Mutations at the interface of an antibody Fv with Rhodotorula 4a-hydroxytetrahydrobiopterin dehydratase

The target was 4a-hydroxytetrahydrobiopterin dehydratase from Rhodotorula: MLAHVLSRQHGARVLSSVTQRMSSTSNAALRRQLASPESLEGLQQKGWIVASGPGEGTQKLTRDYKFPNFIEAWGFMSRVAIWAEKLNHHPEWSNVYNRVSIALTTHDEGNRLTALDVKMADRIEQLAGEQAS

The starting binder was an antibody Fv: VH: DVQLQESGPSLVKPSQTLSLTCSVTGDSVFFQSYSWIRKFPGNRLEYMGYVDTWGSAYYNPSLKSRISITRDTSKNQYYLDLNSVTTEDTATYYCANTQFDYWGQGTLVTVSA VL: DIVLTQSPATLSVTPGNSVSLSCRASQSVEYFLHWYQQKSHESPRLLIKYAKLRHSGIPSRFSGSGSGTDFTLSINSVETEDFGMYFCQQFNGETHTFGGGTKLEIK

The two are predicted to dock like this:
């Protein structure tokens, strides 16, 4: 979804007319935008699962990864943690030796799936691919 | 290619436990979750539950006191145990993946004295 | 739990004509709804995901629409292989539920 982007810097900054904000949407805006069916389908084709959350109308995006050893699993988790902080969107997750389980949801939206969950999941997939998984 | 196949008895007596196996080929149950679904006479479908990749099970509340879903990753199999069956548990039982794009062929289980 | 009511229970149609099948939810399921076809002696076949996304390999004559509580499966120019049962399924509640089905039969 296109989002309105305001540039707010010292007074007289005006709205950007960069083709009506076609190329960028803030993480704050994505957190309030429910995930699209297309985006969830795309993630499911990559191995993510849309699971029901612990209440009515709630969901989680879940994904499990297995690595050759703990060093690789921890390296992956460390990079995920850095990106979680950059996006201000942190997973529920666990690790046992070489296995990492990740769940994403947006608590601020009543534990529903948002475009920010999708963005974080896409980043996690990129990081997993870089680990030669 | 992924294939799912249900197996187990076709006839079970009331008050016994119905036990079924879902065998998975072409994929690993270690990394994927699978569900059990049943179809009653009269074409009513009921979702029964699933087990996640950590082995934790999630059940339809209507079955919670009688159902157990487990897996064996070394055999690449799921299991369904339904306790204290009655004739109302007569149905065709299916296993399916969590995306519901792969289903087993189904197995008819009749509960009869 | 969320009750899905499908209507009509039976729909008779001449091949070549178009039909619409209804699924109504007792409370909003947003877009977390799938449609299935099941022919006699076969397993369910996934047709439409998330109310509107046609599954891989499903003919373009099938389409889905709706959100919230009211959903429609449309079949344009019904073919003889389309006869059978059609089910909707929601997964926005704690437990997945299915509708009672619509039987599509030759007129």
């Amino acid at each position: 979804m296109l989002a309105h982007v305001l540039s707010r810097q010292h007074g007289a900054r005006v709205l950007s007319s960069v083709t009506q904000r076609m190329s960028s949407t803030s993480n704050a805006a994505l957190r309030r935008q429910l995930a699209s069916p297309e985006s969830l389908e795309g993630l499911q084709q990559k191995g993510w699962i849309v699971a029901s959350g612990p209440g009515e109308g709630t969901q989680k995006l879940t994904r499990d990864y297995k690595f050759p050893n703990f060093i690789e699993a921890w390296g992956f988790m460390s990079r995920v943690a850095i990106w979680a902080e950059k996006l201000n969107h942190h997973p529920e997750w666990s690790n046992v030796y070489n296995r990492v389980s990740i769940a994403l949801t947006t608590h601020d939206e009543g534990n529903r799936l948002t475009a920010l969950d999708v963005k974080m999941a896409d980043r996690i997939e990129q990081l997993a691919g870089e680990q030669a998984s | 290619d992924v294939q799912l196949q249900e197996s187990g008895p076709s006839l079970v007596k009331p008050s016994q436990t119905l036990s079924l196996t879902c065998s998975v080929t072409g994929d690993s149950v270690f990394f994927q979750s699978y569900s059990w679904i049943r179809k009653f006479p009269g074409n009513r479908l009921e979702y029964m539950g699933y087990v996640d990749t950590w082995g934790s099970a999630y059940y339809n509340p209507s079955l919670k006191s009688r159902i157990s879903i487990t897996r064996d990753t070394s055999k690449n199999q799921y299991y369904l145990d339904l306790n204290s069956v009655t004739t109302e548990d007569t149905a065709t039982y299916y296993c399916a993946n969590t995306q519901f794009d792969y289903w087993g062929q189904g197995t008819l289980v009749t509960v009869s004295a | 739990d969320i009750v899905l009511t499908q209507s009509p229970a039976t729909l008779s149609v001449t091949p070549g004509n178009s039909v619409s099948l209804s699924c109504r939810a007792s409370q909003s399921v947003e877009y977390f709804l799938h449609w299935y076809q099941q022919k006699s002696h076969e397993s369910p076949r996934l047709l439409i995901k998330y109310a509107k996304l046609r599954h891989s390999g499903i003919p373009s004559r099938f389409s889905g629409s709706g959100s919230g509580t009211d959903f429609t499966l449309s079949i344009n120019s019904v073919e003889t292989e389309d006869f059978g049962m059609y089910f909707c399924q929601q997964f926005n509640g704690e437990t997945h539920t299915f509708g009672g089905g619509t039987k599509l039969e030759i007129k």

The site had three parts. A target helix carrying Pro37, Glu38, Leu40, Glu41 and Gln44 lay mainly against CDR-L1 and CDR-L2, the stretch from Ser52 to Gln59 met CDR-L3, and strands bearing Asp64, Lys66 and Arg99 faced CDR-H1 and CDR-H2. Binder residues are marked VH or VL and numbered sequentially along each chain; unmarked residues belong to the target. Each design was compared with its parent, the best design up to that point. All structures and binding effects were predicted by computation, and none was measured experimentally.

The first design combined VH Gln99Arg with VL Lys49Arg/Gly93Leu. In the parent, VH Gln99 rested against Gln44, VL Lys49 formed a salt bridge with Glu41, and the VL Gly93 backbone hydrogen-bonded to Ser52. Predicted affinity fell sharply, and the complex could not be modelled reliably. All three replacements were larger, so crowding was a possible cause.

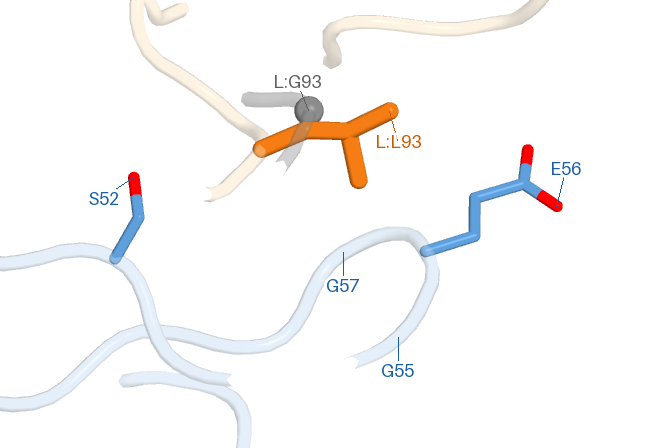
VL Gly93Leu near Ser52 and Gly55 to Gly57, with the old residue in gray, the new in orange and the target residues in blue. Only one of the repeated predictions is pictured each time, with dashes for its possible hydrogen bonds; only those that persist from model to model count as bonds in the text.

VH Gln99Tyr was next paired with VL Tyr31Asp. The glutamine had touched Gln44, while VL Tyr31 had covered Pro37 and Leu40 and hydrogen-bonded to the Ala35 backbone. The pair was predicted to destabilize the complex severely. No dependable structure emerged, but a short, charged aspartate seemed poorly suited to that nonpolar patch.

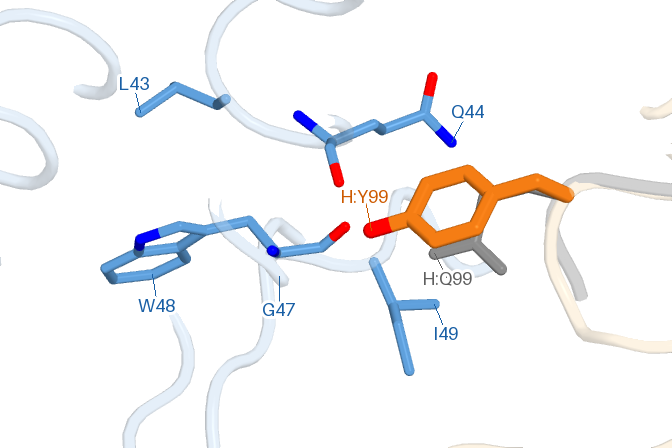
VH Gln99Tyr overlaid on the parent's pose, near Gln44, Trp48 and Ile49.

VL Phe32Leu/Lys49Ala/Phe91Thr replaced, respectively, a ring lying against Leu40 and Gln59, the partner of Glu41, and a ring that grazed Ser52. This combination was predicted to be very harmful and left the binding geometry uncertain. Removing aromatic bulk along with a salt bridge may have left VL too little hold on the helix.

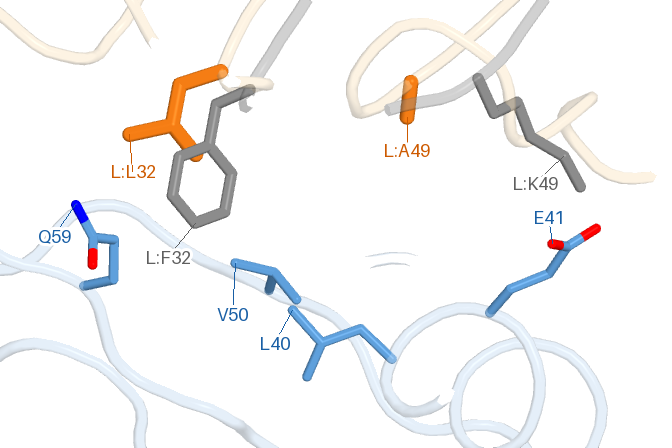
VL Phe32Leu/Lys49Ala with Leu40, Glu41, Val50 and Gln59.

VL Tyr31Phe/Asn92Tyr/His96Leu altered the tyrosine bonded to Ala35, an asparagine bonded to Gly57 and Gln59, and a histidine at the edge of Ser52. Predicted affinity fell. VL Phe31 still covered Pro37 and Leu40 but lacked the hydroxyl for Ala35, VL Tyr92 kept Gly57 but lost Gln59, and VH Thr53 no longer packed against Asp64. The missing bond to Ala35 may have contributed, although it was not tested alone.

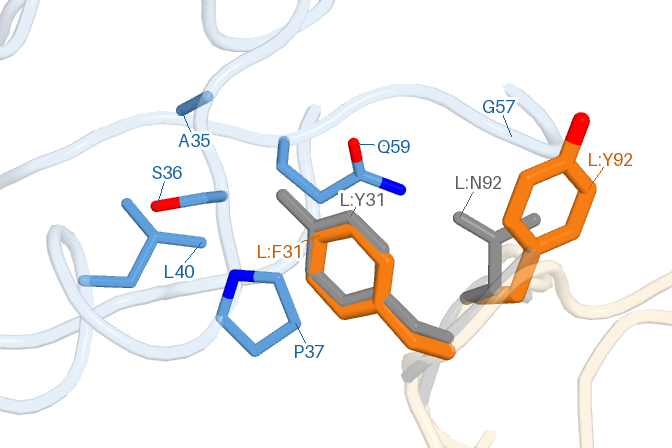
VL Tyr31Phe/Asn92Tyr with Ala35, Pro37, Leu40, Gly57 and Gln59.

In VL Phe32Gln/Leu53Phe, the ring contacting Leu40 and Gln59 became an amide, and the leucine lying across Pro37, Glu38 and Glu41 became aromatic. A large drop in predicted affinity followed, with no trustworthy model of the complex. Either lost nonpolar contact or excess bulk against the helix could have been responsible.

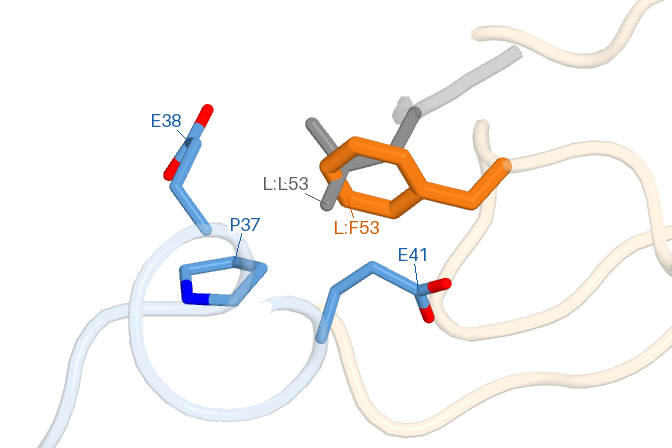
VL Leu53Phe beside Pro37, Glu38 and Glu41.

Another design joined VH Phe30Glu to VL Asn92Tyr. The phenylalanine had leaned on Lys66 and Arg99, and the asparagine had hydrogen-bonded to Gly57 and Gln59. Predicted affinity rose, and this design became the parent. VH Glu30 formed a salt bridge and a backbone hydrogen bond with Arg99, while VL Tyr92 lay against Gly57 and made a backbone hydrogen bond to Gln59. Placing an acid beside two basic residues was the likelier source of the gain, though the tyrosine may have shared in it.

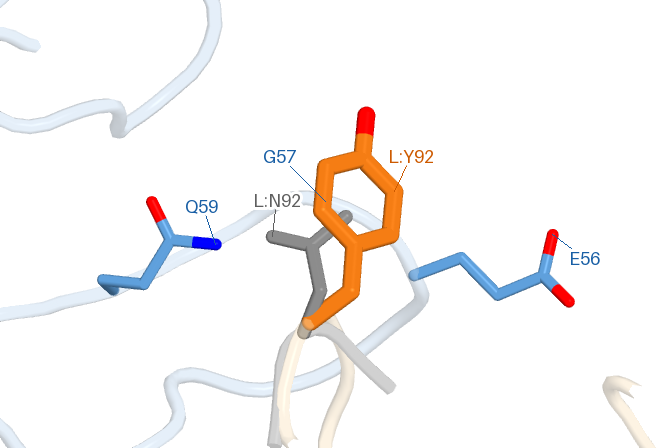
VL Asn92Tyr beside Glu56, Gly57 and Gln59.

On this background, VH Trp54Tyr was combined with VL Gly93Lys. The tryptophan had spanned Val96, Arg99 and Ser101, hydrogen-bonding to the serine, and the glycine backbone had bonded to Ser52. The mutations were predicted to be strongly destabilizing. VH Tyr54 retained only Ser101. VL Lys93 reached Thr58, Gln59 and Gly110, but VL Tyr92 lost Gly57 and Gln59. Reduced coverage of the strands and a disturbed CDR-L3 probably outweighed the contacts gained here and elsewhere.

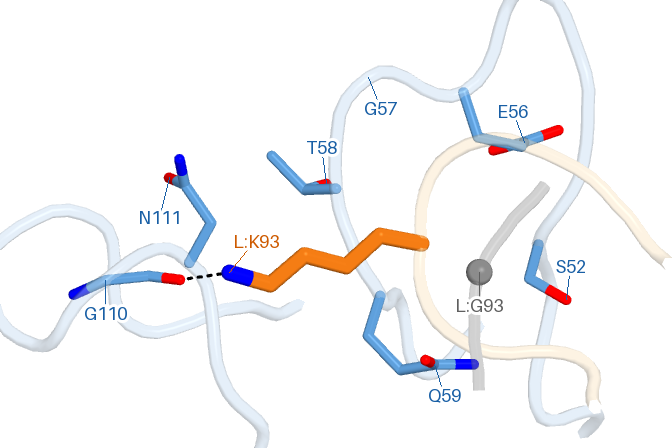
VL Gly93Lys with Ser52, Thr58, Gln59 and Gly110.

VH Thr53Gly with VL Leu53Asn changed a threonine hydrogen-bonded to Asp64 and, through its backbone, to Arg99, together with the leucine on Pro37, Glu38 and Glu41. Predicted affinity fell steeply, and the Fv could not be placed with confidence. Glycine had no hydroxyl to offer Asp64, and asparagine was presumably a poor partner for the proline ring.

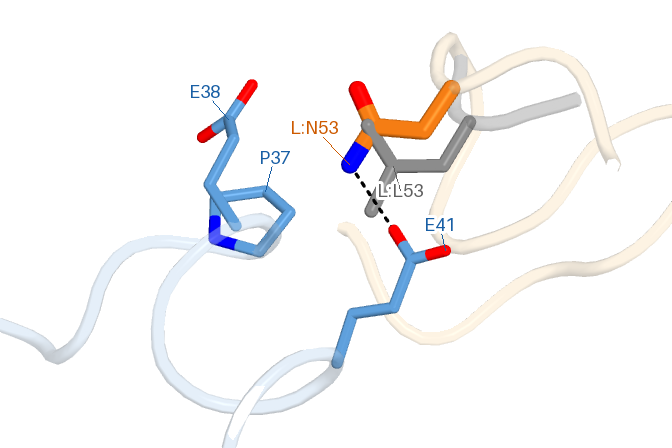
VL Leu53Asn beside Pro37, Glu38 and Glu41.

VH Thr53Ser/Thr98Val revisited the threonine bonded to Asp64 and Arg99 and changed another that only brushed Ile49. The pair was predicted to be harmless but brought no gain, so the parent was kept. VH Ser53 preserved both hydrogen bonds, suggesting that the hydroxyl mattered more than the methyl group. VH Val98 settled against Ile49, perhaps offsetting the loss of the VH Glu30 salt bridge and the VL Tyr92 bond to Gln59.

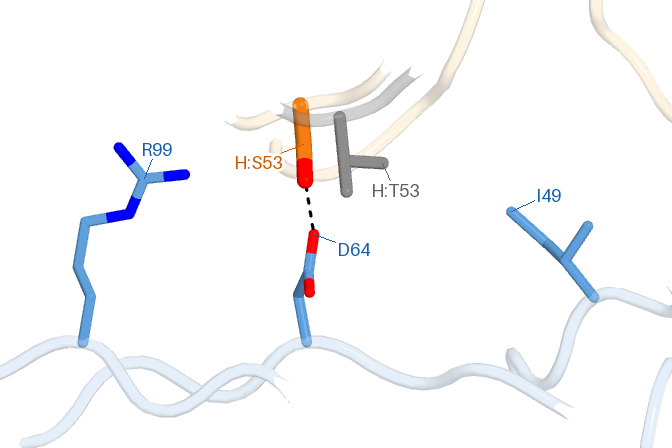
VH Thr53Ser with Ile49, Asp64 and Arg99.

VL Gln27His/Glu94Ser involved a glutamine in faint contact with Glu56 and a glutamate skimming Ser52 to Gly55. Predicted affinity was essentially unchanged, and neither mutation was retained. VL His27 made no lasting contact, VL Ser94 stayed peripheral, and VL Gly93 lost its bond to Ser52. Both original side chains had probably contributed little.

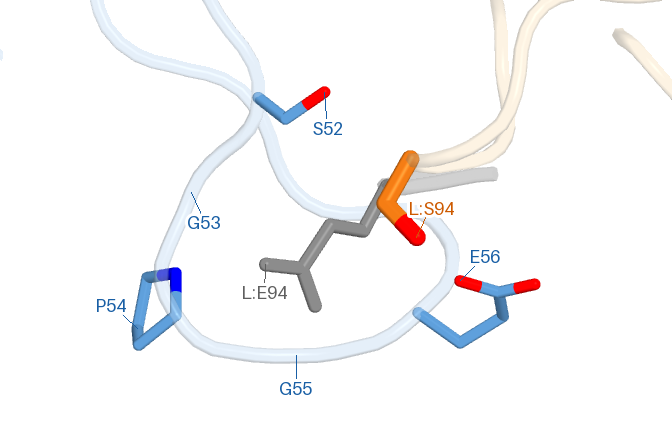
VL Glu94Ser alongside Ser52 to Glu56.

VL Phe32Met/Tyr50His/Tyr92Ile exchanged three aromatic residues. VL Phe32 had touched Gln59, VL Tyr50 had covered Pro37 and Leu40 while hydrogen-bonding to Gln44, and VL Tyr92 had engaged Gly57 and Gln59. The set was predicted to destabilize the complex greatly and yielded no reliable structure. The broad rings may have supplied a fit that the replacements could not reproduce.

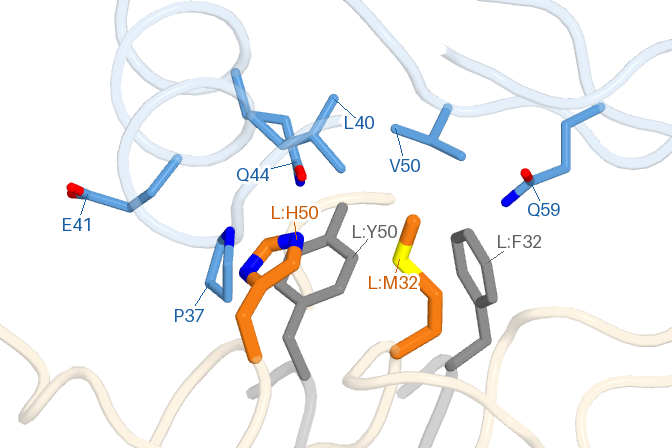
VL Phe32Met/Tyr50His with Pro37, Leu40, Gln44 and Gln59.

VH Glu30Trp and VL His96Asn replaced the salt-bridge partner of Arg99 and a histidine that, in this parent, hydrogen-bonded to Ser52. Together they were predicted to be harmful. VH Trp30 merely rested on Arg99, and VL Asn96 scarcely reached Ser52. New interactions with Ser52 and Lys60 appeared elsewhere, but VH Thr53 and VH Trp54 lost their hydrogen bonds. Besides removing the charge pair, the indole may have displaced CDR-H2.

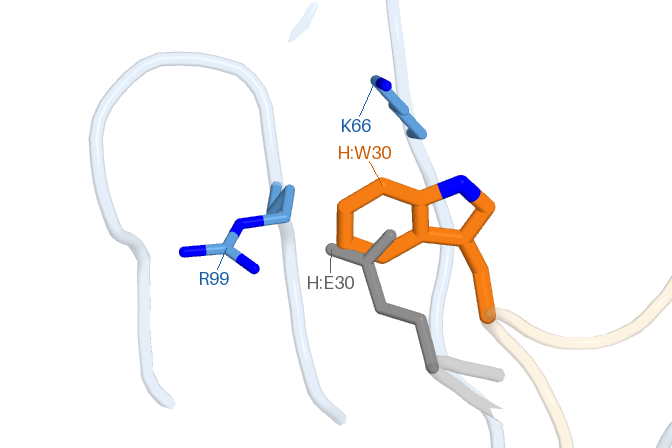
VH Glu30Trp beside Lys66 and Arg99.

VH Phe31Leu was then combined with VL Glu94Gln. The ring had contacted Asp64, Lys66 and Arg99, whereas the glutamate had hardly touched Ser52 to Gly55. These mutations were predicted to stabilize the complex, and both were carried forward. VL Gln94 hydrogen-bonded to the backbone of Gly53 and Pro54 and lay against Gly55. VH Leu31 kept only Lys66, VH Gln99 gained Ile49, and VL Tyr92 lost its bond to Gln59. An amide, unlike a carboxylate, can donate hydrogen bonds to backbone carbonyls, which may have explained part of the gain.

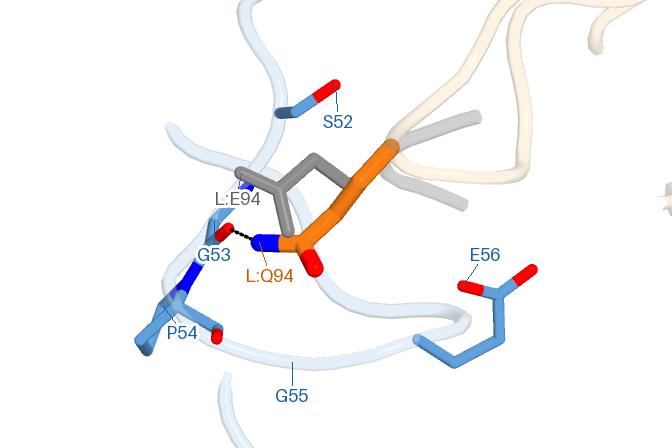
VL Glu94Gln alongside Ser52 to Glu56.

VH Gln32Lys/Ser33Trp was introduced with VL Gly93Ser. In the new parent, VH Gln32 grazed Ile49, VH Ser33 had no consistent contact, and VL Gly93 only brushed Ser52 and Glu56. Predicted affinity rose, and all three mutations were kept. VH Trp33 covered Ile49 and Ala51, the VL Ser93 backbone bonded to Ser52, and VH Lys32 remained marginal. Elsewhere, VH Glu30 gained Lys66, VH Leu31 gained Asp64 and VL Gln27 bonded to Glu56, while the backbone hydrogen bonds involving VH Glu30 and VL Gln94 disappeared. Burial of a little-used nonpolar patch was a plausible explanation, though the tryptophan was never tested separately.

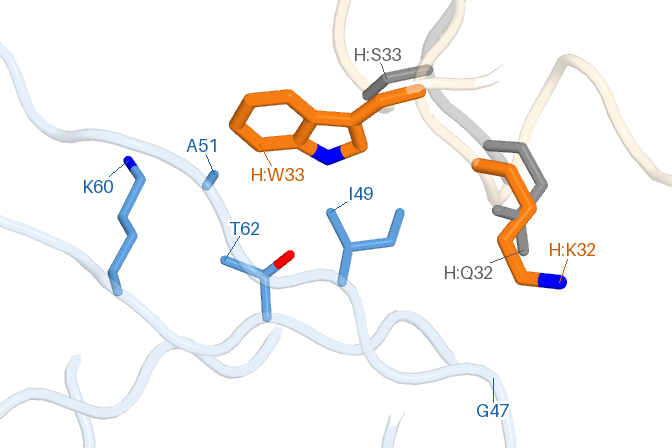
VH Gln32Lys/Ser33Trp with Gly47, Ile49, Ala51, Lys60 and Thr62.

This design was the best overall, with a predicted affinity far above that of the starting Fv. It carried VH Phe30Glu/Phe31Leu/Gln32Lys/Ser33Trp and VL Asn92Tyr/Gly93Ser/Glu94Gln, and its interface was modelled with confidence.

Its sequence was: VH: DVQLQESGPSLVKPSQTLSLTCSVTGDSVELKWYSWIRKFPGNRLEYMGYVDTWGSAYYNPSLKSRISITRDTSKNQYYLDLNSVTTEDTATYYCANTQFDYWGQGTLVTVSA VL: DIVLTQSPATLSVTPGNSVSLSCRASQSVEYFLHWYQQKSHESPRLLIKYAKLRHSGIPSRFSGSGSGTDFTLSINSVETEDFGMYFCQQFYSQTHTFGGGTKLEIK

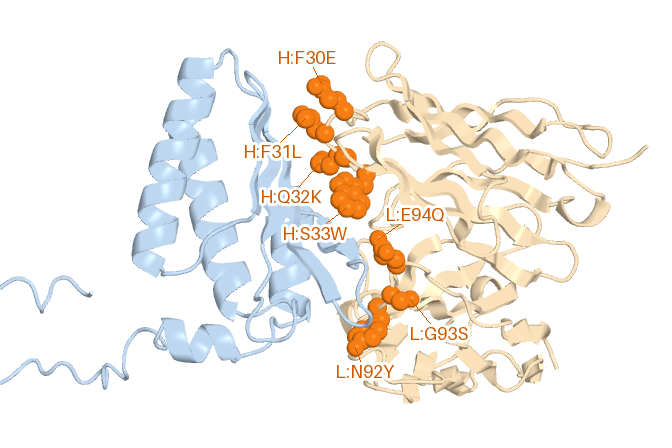
The final complex, with the target in pale blue, the binder in pale orange and the side chains that differ from the start as orange spheres.

Because mutations were always made in groups, preferences at single positions remained inferences. Against the strands, the predictions favored an acid at VH 30 for Lys66 and Arg99, a small hydroxyl-bearing residue at VH 53 for Asp64, and tryptophans at VH 33, over Ile49 and Ala51, and VH 54, over Val96, Arg99 and Ser101. Around the helix, they favored keeping the aromatic VL Tyr31, VL Phe32 and VL Tyr50, the aliphatic VL Leu53, and VL Lys49 opposite Glu41. Along Ser52 to Gln59, they favored tyrosine at VL 92, a small residue at VL 93 and a neutral amide at VL 94. They disfavored combinations that enlarged VH Gln99, put a long side chain at VL 93, or stripped the rings and hydrogen-bonding groups from these main contacts.